The target was a bacterial signal transduction protein, with this sequence: MKDVMTSNPACCAPDTPLPEVARMMEQHDCGCIPVVEDQDSKKPVGMITDRDIALRGVAQGKDVRSMSARDCMSTSVVTVTPEDSVDDCCKAMEDNQVRRVAVVDHQGGCCGMVSQADVALDTSGKVGQVVREVSQPTDSASNVPGQ

The starting minibinder had this sequence: GSEEAEAEFAAFWLLLLEELGHSALLLVPINATLFELVETYDSFEEFFARFREFFERLAEEYGERRFRRVRRLFREDPELFERFFRRVWERYRS

Co-folded model of the target and the binder:
């Protein structure tokens, strides 16, 4: 996973205000931020996405100025290690029905994050390359007649 | 009643979420600004005027293509949007 992961992702605390979480997402061009117990340990306690904020905050008519990452985050954090294989990571995502996993070191600190898309793009030298090309937006896929 | 107002409020935000592509980056500043404007101004008219100014600045910053449908809706049915934001004003001040 070390070669596939986003290394040293921006992390927030459970009490990080939602406006600050959204600014971090814009600043780092990401849609998901690990929520860690503290910045020293970086032990993951949740993950928060832009969709979580939209559905659990804004769409509920709540004042996001008074909300924090804890109020919208998912607390079921799936983890892998940098030494885990791509296949191990895919199995973890499938078994837990998640599209993103945190990468933790042997001290339990978050050192990376992996999305389902990251895994799909990295397996380009094998049969997975054909699957990824077919998995591009279907309207842009052209099939050659006669095969 | 208030149950009907709550349902209408949630439905509008879900429609707006879909129009803006489900981006918290856009919905968070919109939500925060609405609450700030409700707290700052004593009249709906000032609140609504300032919200429209903010929305236009946001559209300029993030590109007019993403906001084209929402801006068209404001133009084509201004009374509908005014009624909705009057409910927002009343709800958020309560």
């Amino acid at each position: 996973m070390k070669d596939v992961m986003t290394s040293n992702p921006a992390c927030c605390a459970p009490d990080t205000p939602l406006p600050e979480v959204a600014r971090m997402m814009e600043q780092h061009d990401c849609g998901c931020i690990p929520v860690v117990e503290d910045q020293d340990s970086k032990k993951p306690v949740g993950m928060i996405t832009d969709r979580d904020i939209a559905l659990r905050g804004v769409a509920q008519g709540k004042d996001v100025r008074s909300m924090s990452a804890r109020d919208c985050m998912s607390t079921s954090v799936v983890t892998v290690t940098p030494e885990d294989s791509v296949d191990d990571c895919c199995k973890a995502m499938e078994d837990n029905q998640v599209r993103r996993v945190a990468v933790v070191d042997h001290q339990g600190g978050c050192c990376g994050m992996v999305s389902q898309a990251d895994v799909a793009l990295d397996t380009s030298g094998k049969v997975g390359q054909v699957v990824r090309e077919v998995s591009q937006p279907t309207d842009s896929a052209s099939n050659v007649p006669g095969q | 009643g208030s149950e009907e107002a709550e349902a209408e409020f949630a439905a509008f935000w879900l429609l707006l979420l879909e129009e803006l592509g489900h981006s918290a980056l856009l919905l968070v500043p919109i939500n925060a600004t609405l609450f700030e404007l409700v707290e700052t101004y004593d009249s709906f008219e000032e609140f609504f005027a300032r919200f429209r100014e903010f929305f236009e600045r946001l559209a300029e910053e993030y590109g007019e293509r993403r906001f084209r449908r929402v801006r068209r809706l404001f133009r084509e049915d201004p009374e509908l949007f005014e009624r909705f934001f009057r409910r927002v004003w009343e709800r958020y001040r309560s």

All structures and outcomes here were computed, and none was checked by experiment.

The first mutant, with L27N and F35V, was predicted to be a far weaker hit than the starting design, our template. In the binder's second helix, Leu27 had rested against target Val58, and Phe35 against target Lys62 and Asp63. The mutant could not be placed reliably on the target. Losing hydrophobic surface was a plausible cause, though neither mutation could be blamed separately.

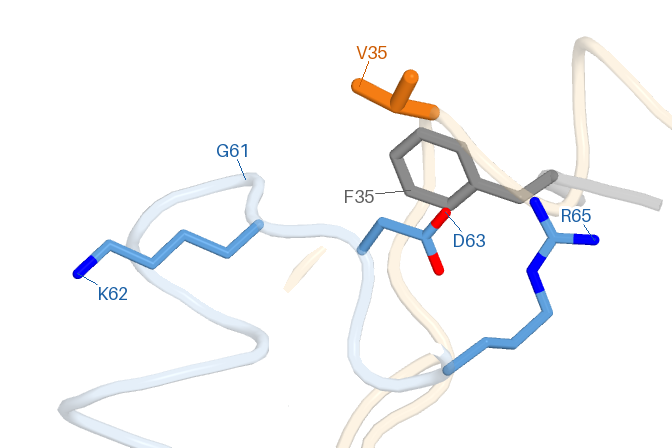
F35V laid onto the template's pose near target Gly61, Lys62, Asp63 and Arg65, with the old side chain gray, the new one orange and target residues blue. Each close-up shows one of several predicted models, with close polar atoms joined by dashes; a bond that most other predictions lack is treated as absent in the text.

What N31A did, basically, was reduce predicted binding. The binder's Asn31 had touched target Val58 and Val64 and hydrogen-bonded to the backbone of Lys62 and Val64, in a target loop. Alanine has no amide to make such bonds, which may explain why no dependable binding arrangement emerged.

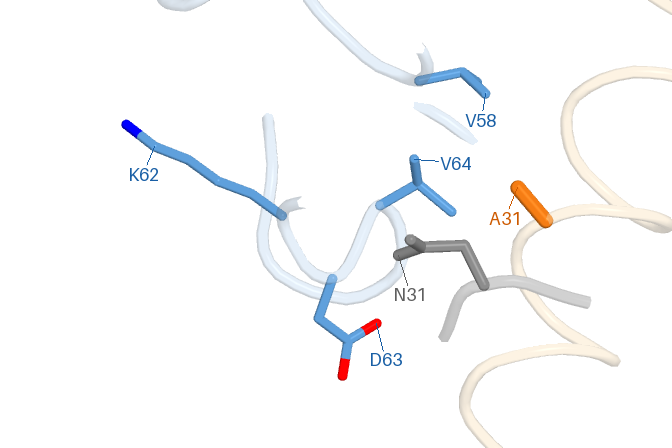
N31A beside target Val58, Lys62, Asp63 and Val64.

When Y92H was applied, modelled binding stayed about flat. Tyr92, in the binder's fifth helix, had only grazed target Gly61, and histidine made no consistent contact. There was apparently little to lose here, and the template kept its tyrosine.

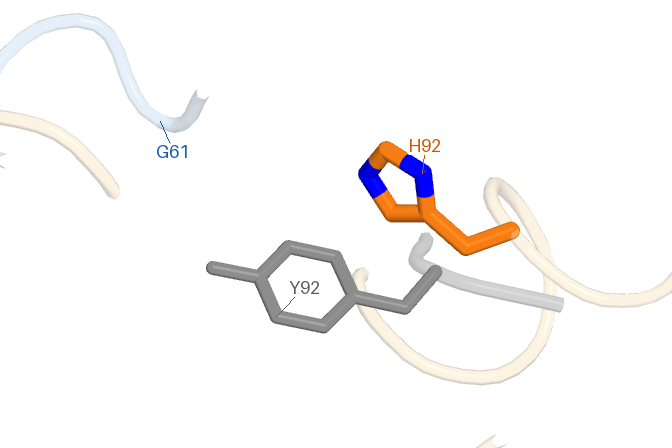
Y92H near target Gly61.

With L27Y and N31L installed, the binder came out far inferior in the prediction. Both original side chains had met target Val58, and now the binder found no settled position. Tyrosine may have crowded that spot, while leucine, although close to asparagine in size, could not replace its hydrogen bonds to the loop.

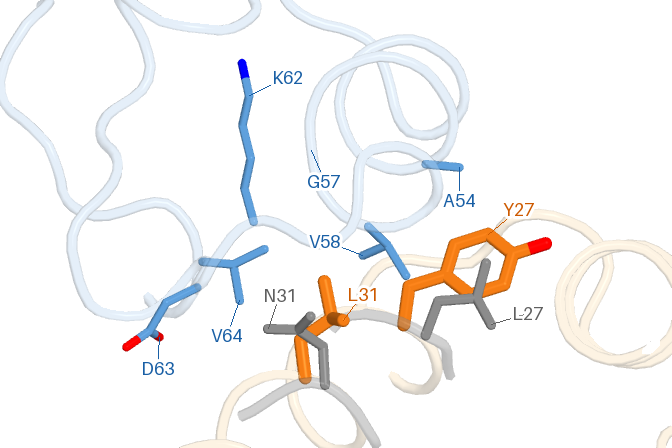
L27Y and N31L laid onto the template's pose, with target Ala54, Val58, Lys62 and Val64.

The N31R mutant was a far weaker predicted hit than the template, and its placement was uncertain too. Arginine can donate hydrogen bonds, but it is long and charged. It probably fitted poorly where the binder's short, neutral Asn31 had reached the backbone of target Lys62 and Val64.

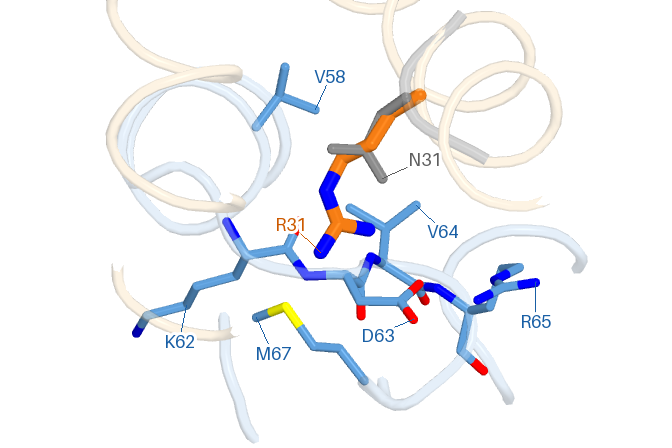
N31R laid onto the template's pose, among target Val58, Lys62, Asp63, Val64 and Arg65.

The effect of A32L was to lower computed binding. The binder's Ala32 had sat against target Arg65, and leucine kept that contact while also reaching target Pro19 and Val64. So touching more of the target was not enough. The contacts did not explain the loss, although a small side chain may let this helix sit more comfortably.

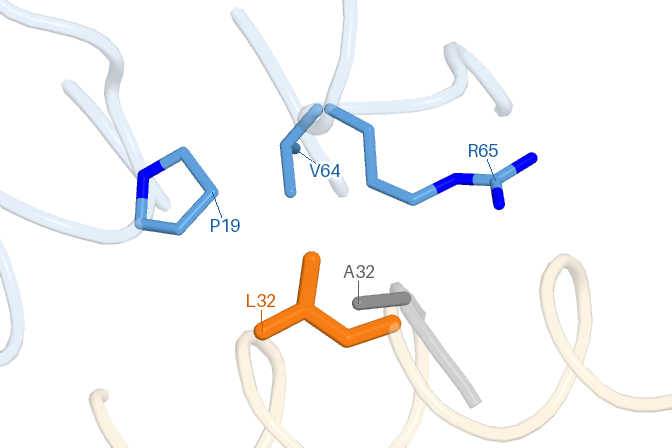
A32L with target Pro19, Val64 and Arg65.

When A10K and L17W were applied to the first helix, predicted binding went up, and this mutant became the template. The binder's Ala10 had only brushed target Ala59, whereas Lys10 lay against Ala59 and Gln60. Its Trp17 kept leucine's contacts with target Ala54 and Leu55 and added Arg51. A broad indole ring suits the flank of an arginine, and lysine has more reach than alanine, so either or both may have helped.

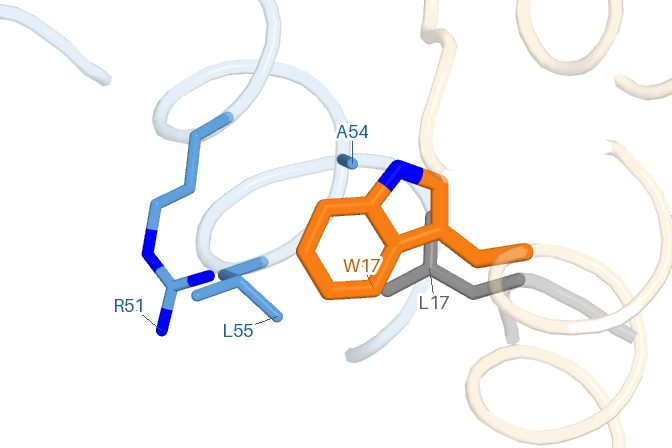
L17W against target Arg51, Ala54 and Leu55.

With A24I installed, the binder proved superior in the model, and the mutation was carried forward. In the template, binder Ala24 had touched target Asp50 and Ile53. Isoleucine kept both and extended to Ala22, on another target helix. Its branched hydrocarbon presumably filled space between the helices, outweighing the contact that binder Leu25 lost with target Met25.

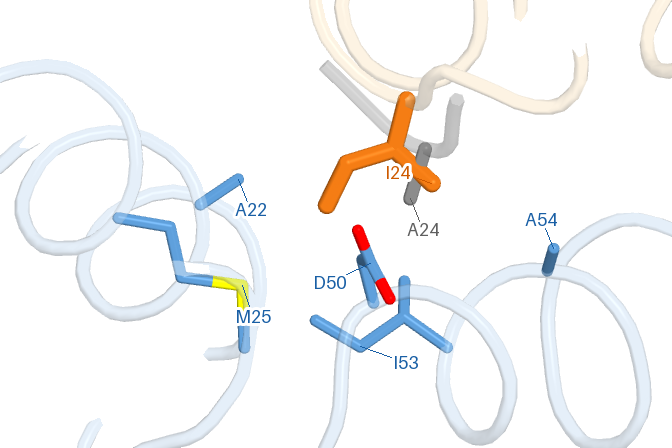
A24I among target Ala22, Met25, Asp50, Ile53 and Ala54.

The mutant with W17Y and N31H was computed to be a far weaker hit than this template. Binder Tyr17 held on to target Ala54 but gave up Arg51 and Leu55, and binder Lys10 lost target Gln60. Binder His31 still touched target Val58 and Val64, but hydrogen-bonded to the backbone of Val58 instead of Lys62 and Val64. Both the smaller ring at position 17 and the loosened hold on the loop could have contributed.

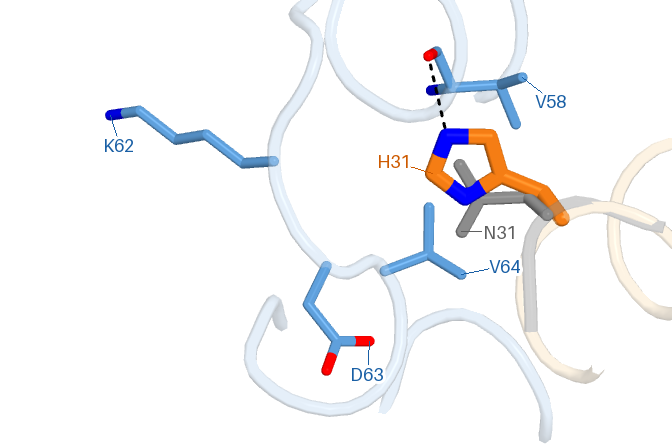
N31H with target Val58, Lys62, Asp63 and Val64.

What L25F and F35I did was boost predicted binding greatly, and both entered the template. Binder Phe25 kept leucine's contact with target Glu26 and added Arg23, plausibly by laying its ring along those long side chains. Binder Ile35 stayed on target Asp63 but let go of Lys62.

Contacts shifted elsewhere too. Binder Leu14 gained target Leu55, binder Val28 gained target Val64, and binder Trp17 traded target Leu55 for Asp50. Meanwhile the binder's Lys10 and Leu27 lost target Gln60 and Ala54, respectively. The gain could have come from either mutation or from this wider resettling.

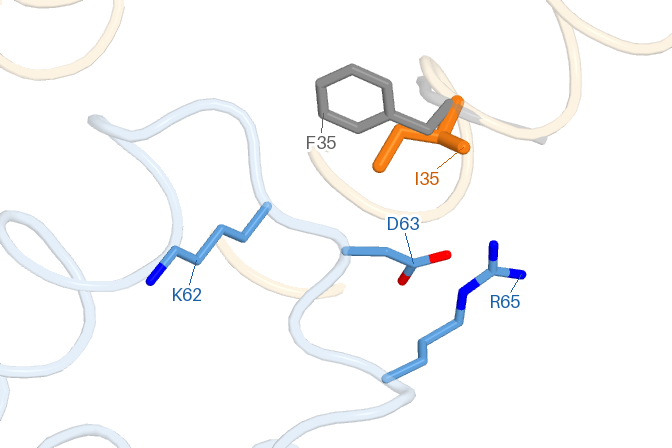
F35I near target Lys62, Asp63 and Arg65, with the old binder laid onto the new pose.

When I24A and I35F restored two starting residues, expected binding went down sharply. Binder Ala24 retained target Asp50 and Ile53 but lost Ala22 and Ala54, while binder Phe35 regained target Lys62. Some contacts appeared elsewhere, but binder Phe25 left target Arg23, and binder Arg66 lost a salt bridge with target Glu26. Since A24I had helped alone, reversing it probably hurt, though the share due to position 35 remained unclear.

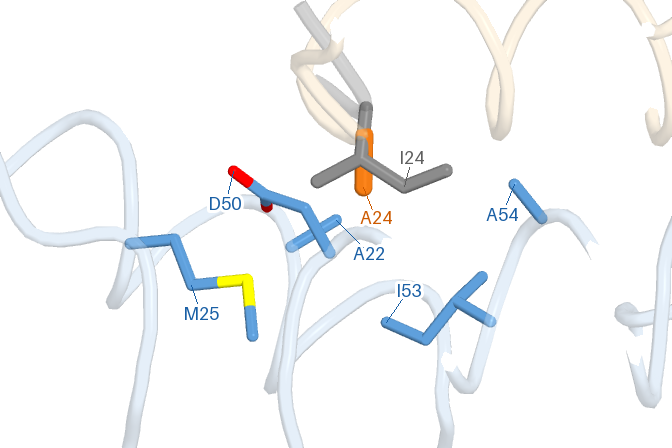
I24A among target Ala22, Met25, Asp50, Ile53 and Ala54.

With A7R and Y92F installed, the binder was predicted to be roughly equivalent, so the template stood. Binder position 7 made no lasting contact with either side chain. At binder position 92, phenylalanine lay against target Gly61, as tyrosine by now did, suggesting that the hydroxyl mattered little. Binder Trp13 gained target Ala59, and binder Asn31 regained its hydrogen bond to target Lys62, without evident benefit.

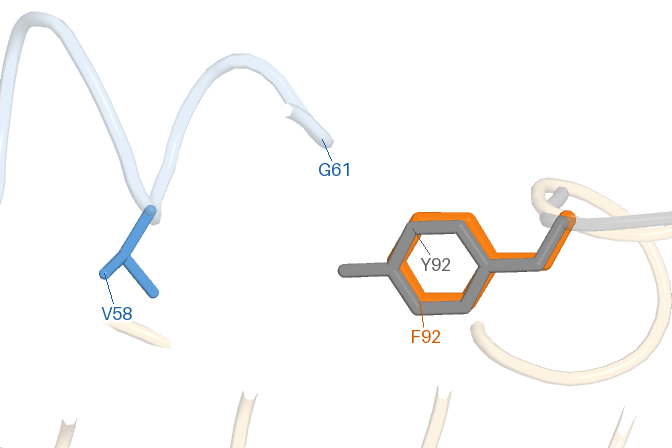
Y92F near target Val58 and Gly61.

The binder with V28Y was modelled as a far weaker hit than the template. Its Val28 had nestled against target Pro19 and Val64. Tyrosine kept these, reached target Leu18 and hydrogen-bonded to the Val64 backbone. However, the salt bridge to target Arg65 passed from binder Glu36 to Glu39, hinting that the bulky ring had nudged the helix out of a better seat.

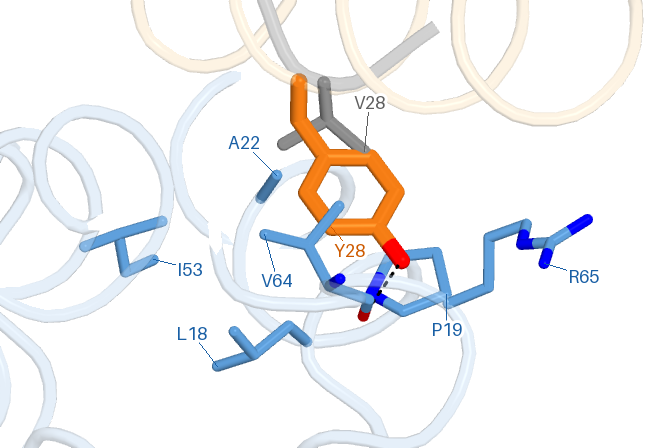
V28Y with target Leu18, Pro19, Val64 and Arg65.

What F55L did was reduce predicted binding. Neither residue at this position in the binder's third helix made steady contact with the target. The binder's Trp13 and Ile24 even gained target Ala59 and Met25, respectively, so the contacts offered no explanation. Perhaps the phenylalanine supported the binder's own fold.

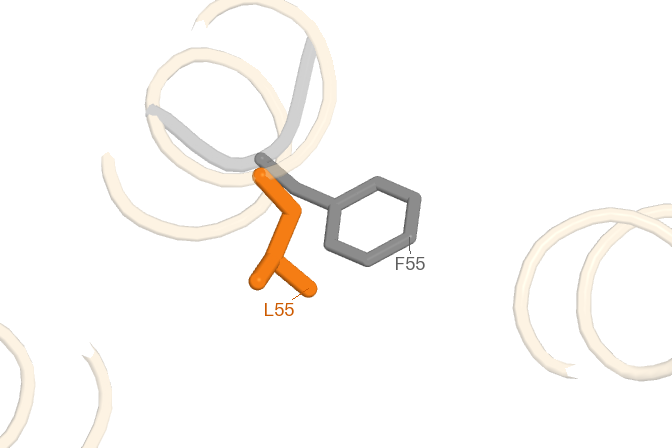
F55L, with the old binder laid onto the new pose and no target residue near enough to draw.

When I30T and A32M were applied, computed binding fell steeply, and no trustworthy placement remained. Binder Ile30 had made no regular target contact, while binder Ala32 had touched target Arg65. Threonine may have weakened the binder's helix or core, and methionine, like leucine earlier, may have been too large for position 32. The two effects could not be separated.

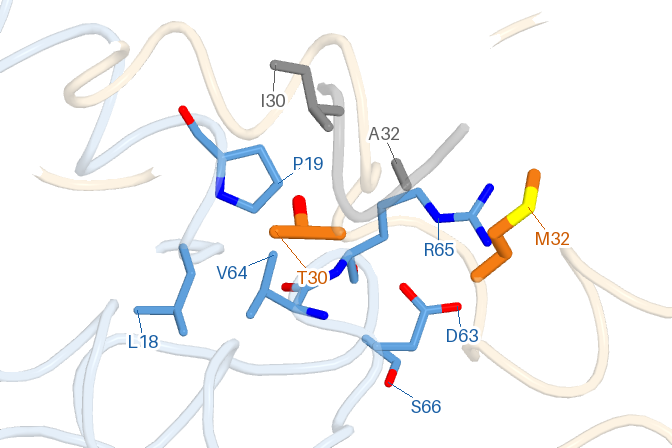
I30T and A32M laid onto the template's pose, near target Pro19, Asp63, Val64 and Arg65.

The best design overall carried A10K, L17W, A24I, L25F and F35I, and was predicted to bind far better than the start. Its sequence was: GSEEAEAEFKAFWLLLWEELGHSIFLLVPINATLIELVETYDSFEEFFARFREFFERLAEEYGERRFRRVRRLFREDPELFERFFRRVWERYRS

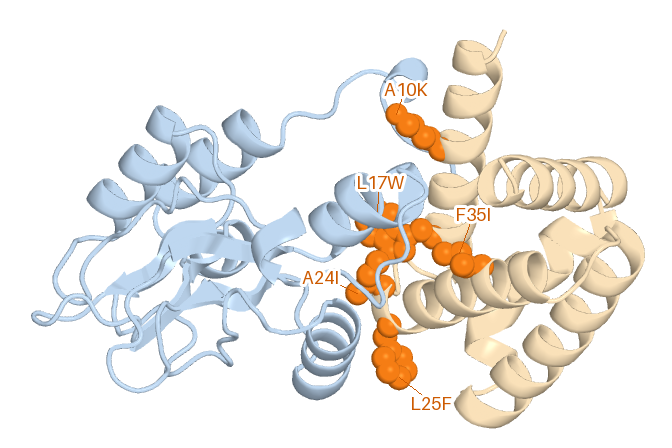
The final complex, with the target pale blue, the binder pale orange and side chains that differ from the start as orange spheres.

So what did this target want? Against its helices, the predictions favored substantial hydrophobic side chains. The clearest case was binder Ile24, spanning target Ala22, Asp50, Ile53 and Ala54. They also favored designs with the binder's aromatic Trp17 and Phe25 beside target Arg51 and Arg23, and its Lys10 and Ile35 on target Ala59 and Asp63, though each arrived as half of a pair.

Around target Val58 and the following loop, the predictions favored keeping the binder's aliphatic Leu27, compact Val28, short polar Asn31 and small Ala32, with its Glu36 pairing with target Arg65. Every mutant that replaced Asn31 fared worse, even though its hydrogen bonds did not persist in the final model. The things to avoid were extra bulk at binder positions 28 and 32, giving up that asparagine, and assuming that a binder residue away from the interface, such as Phe55, was free to change.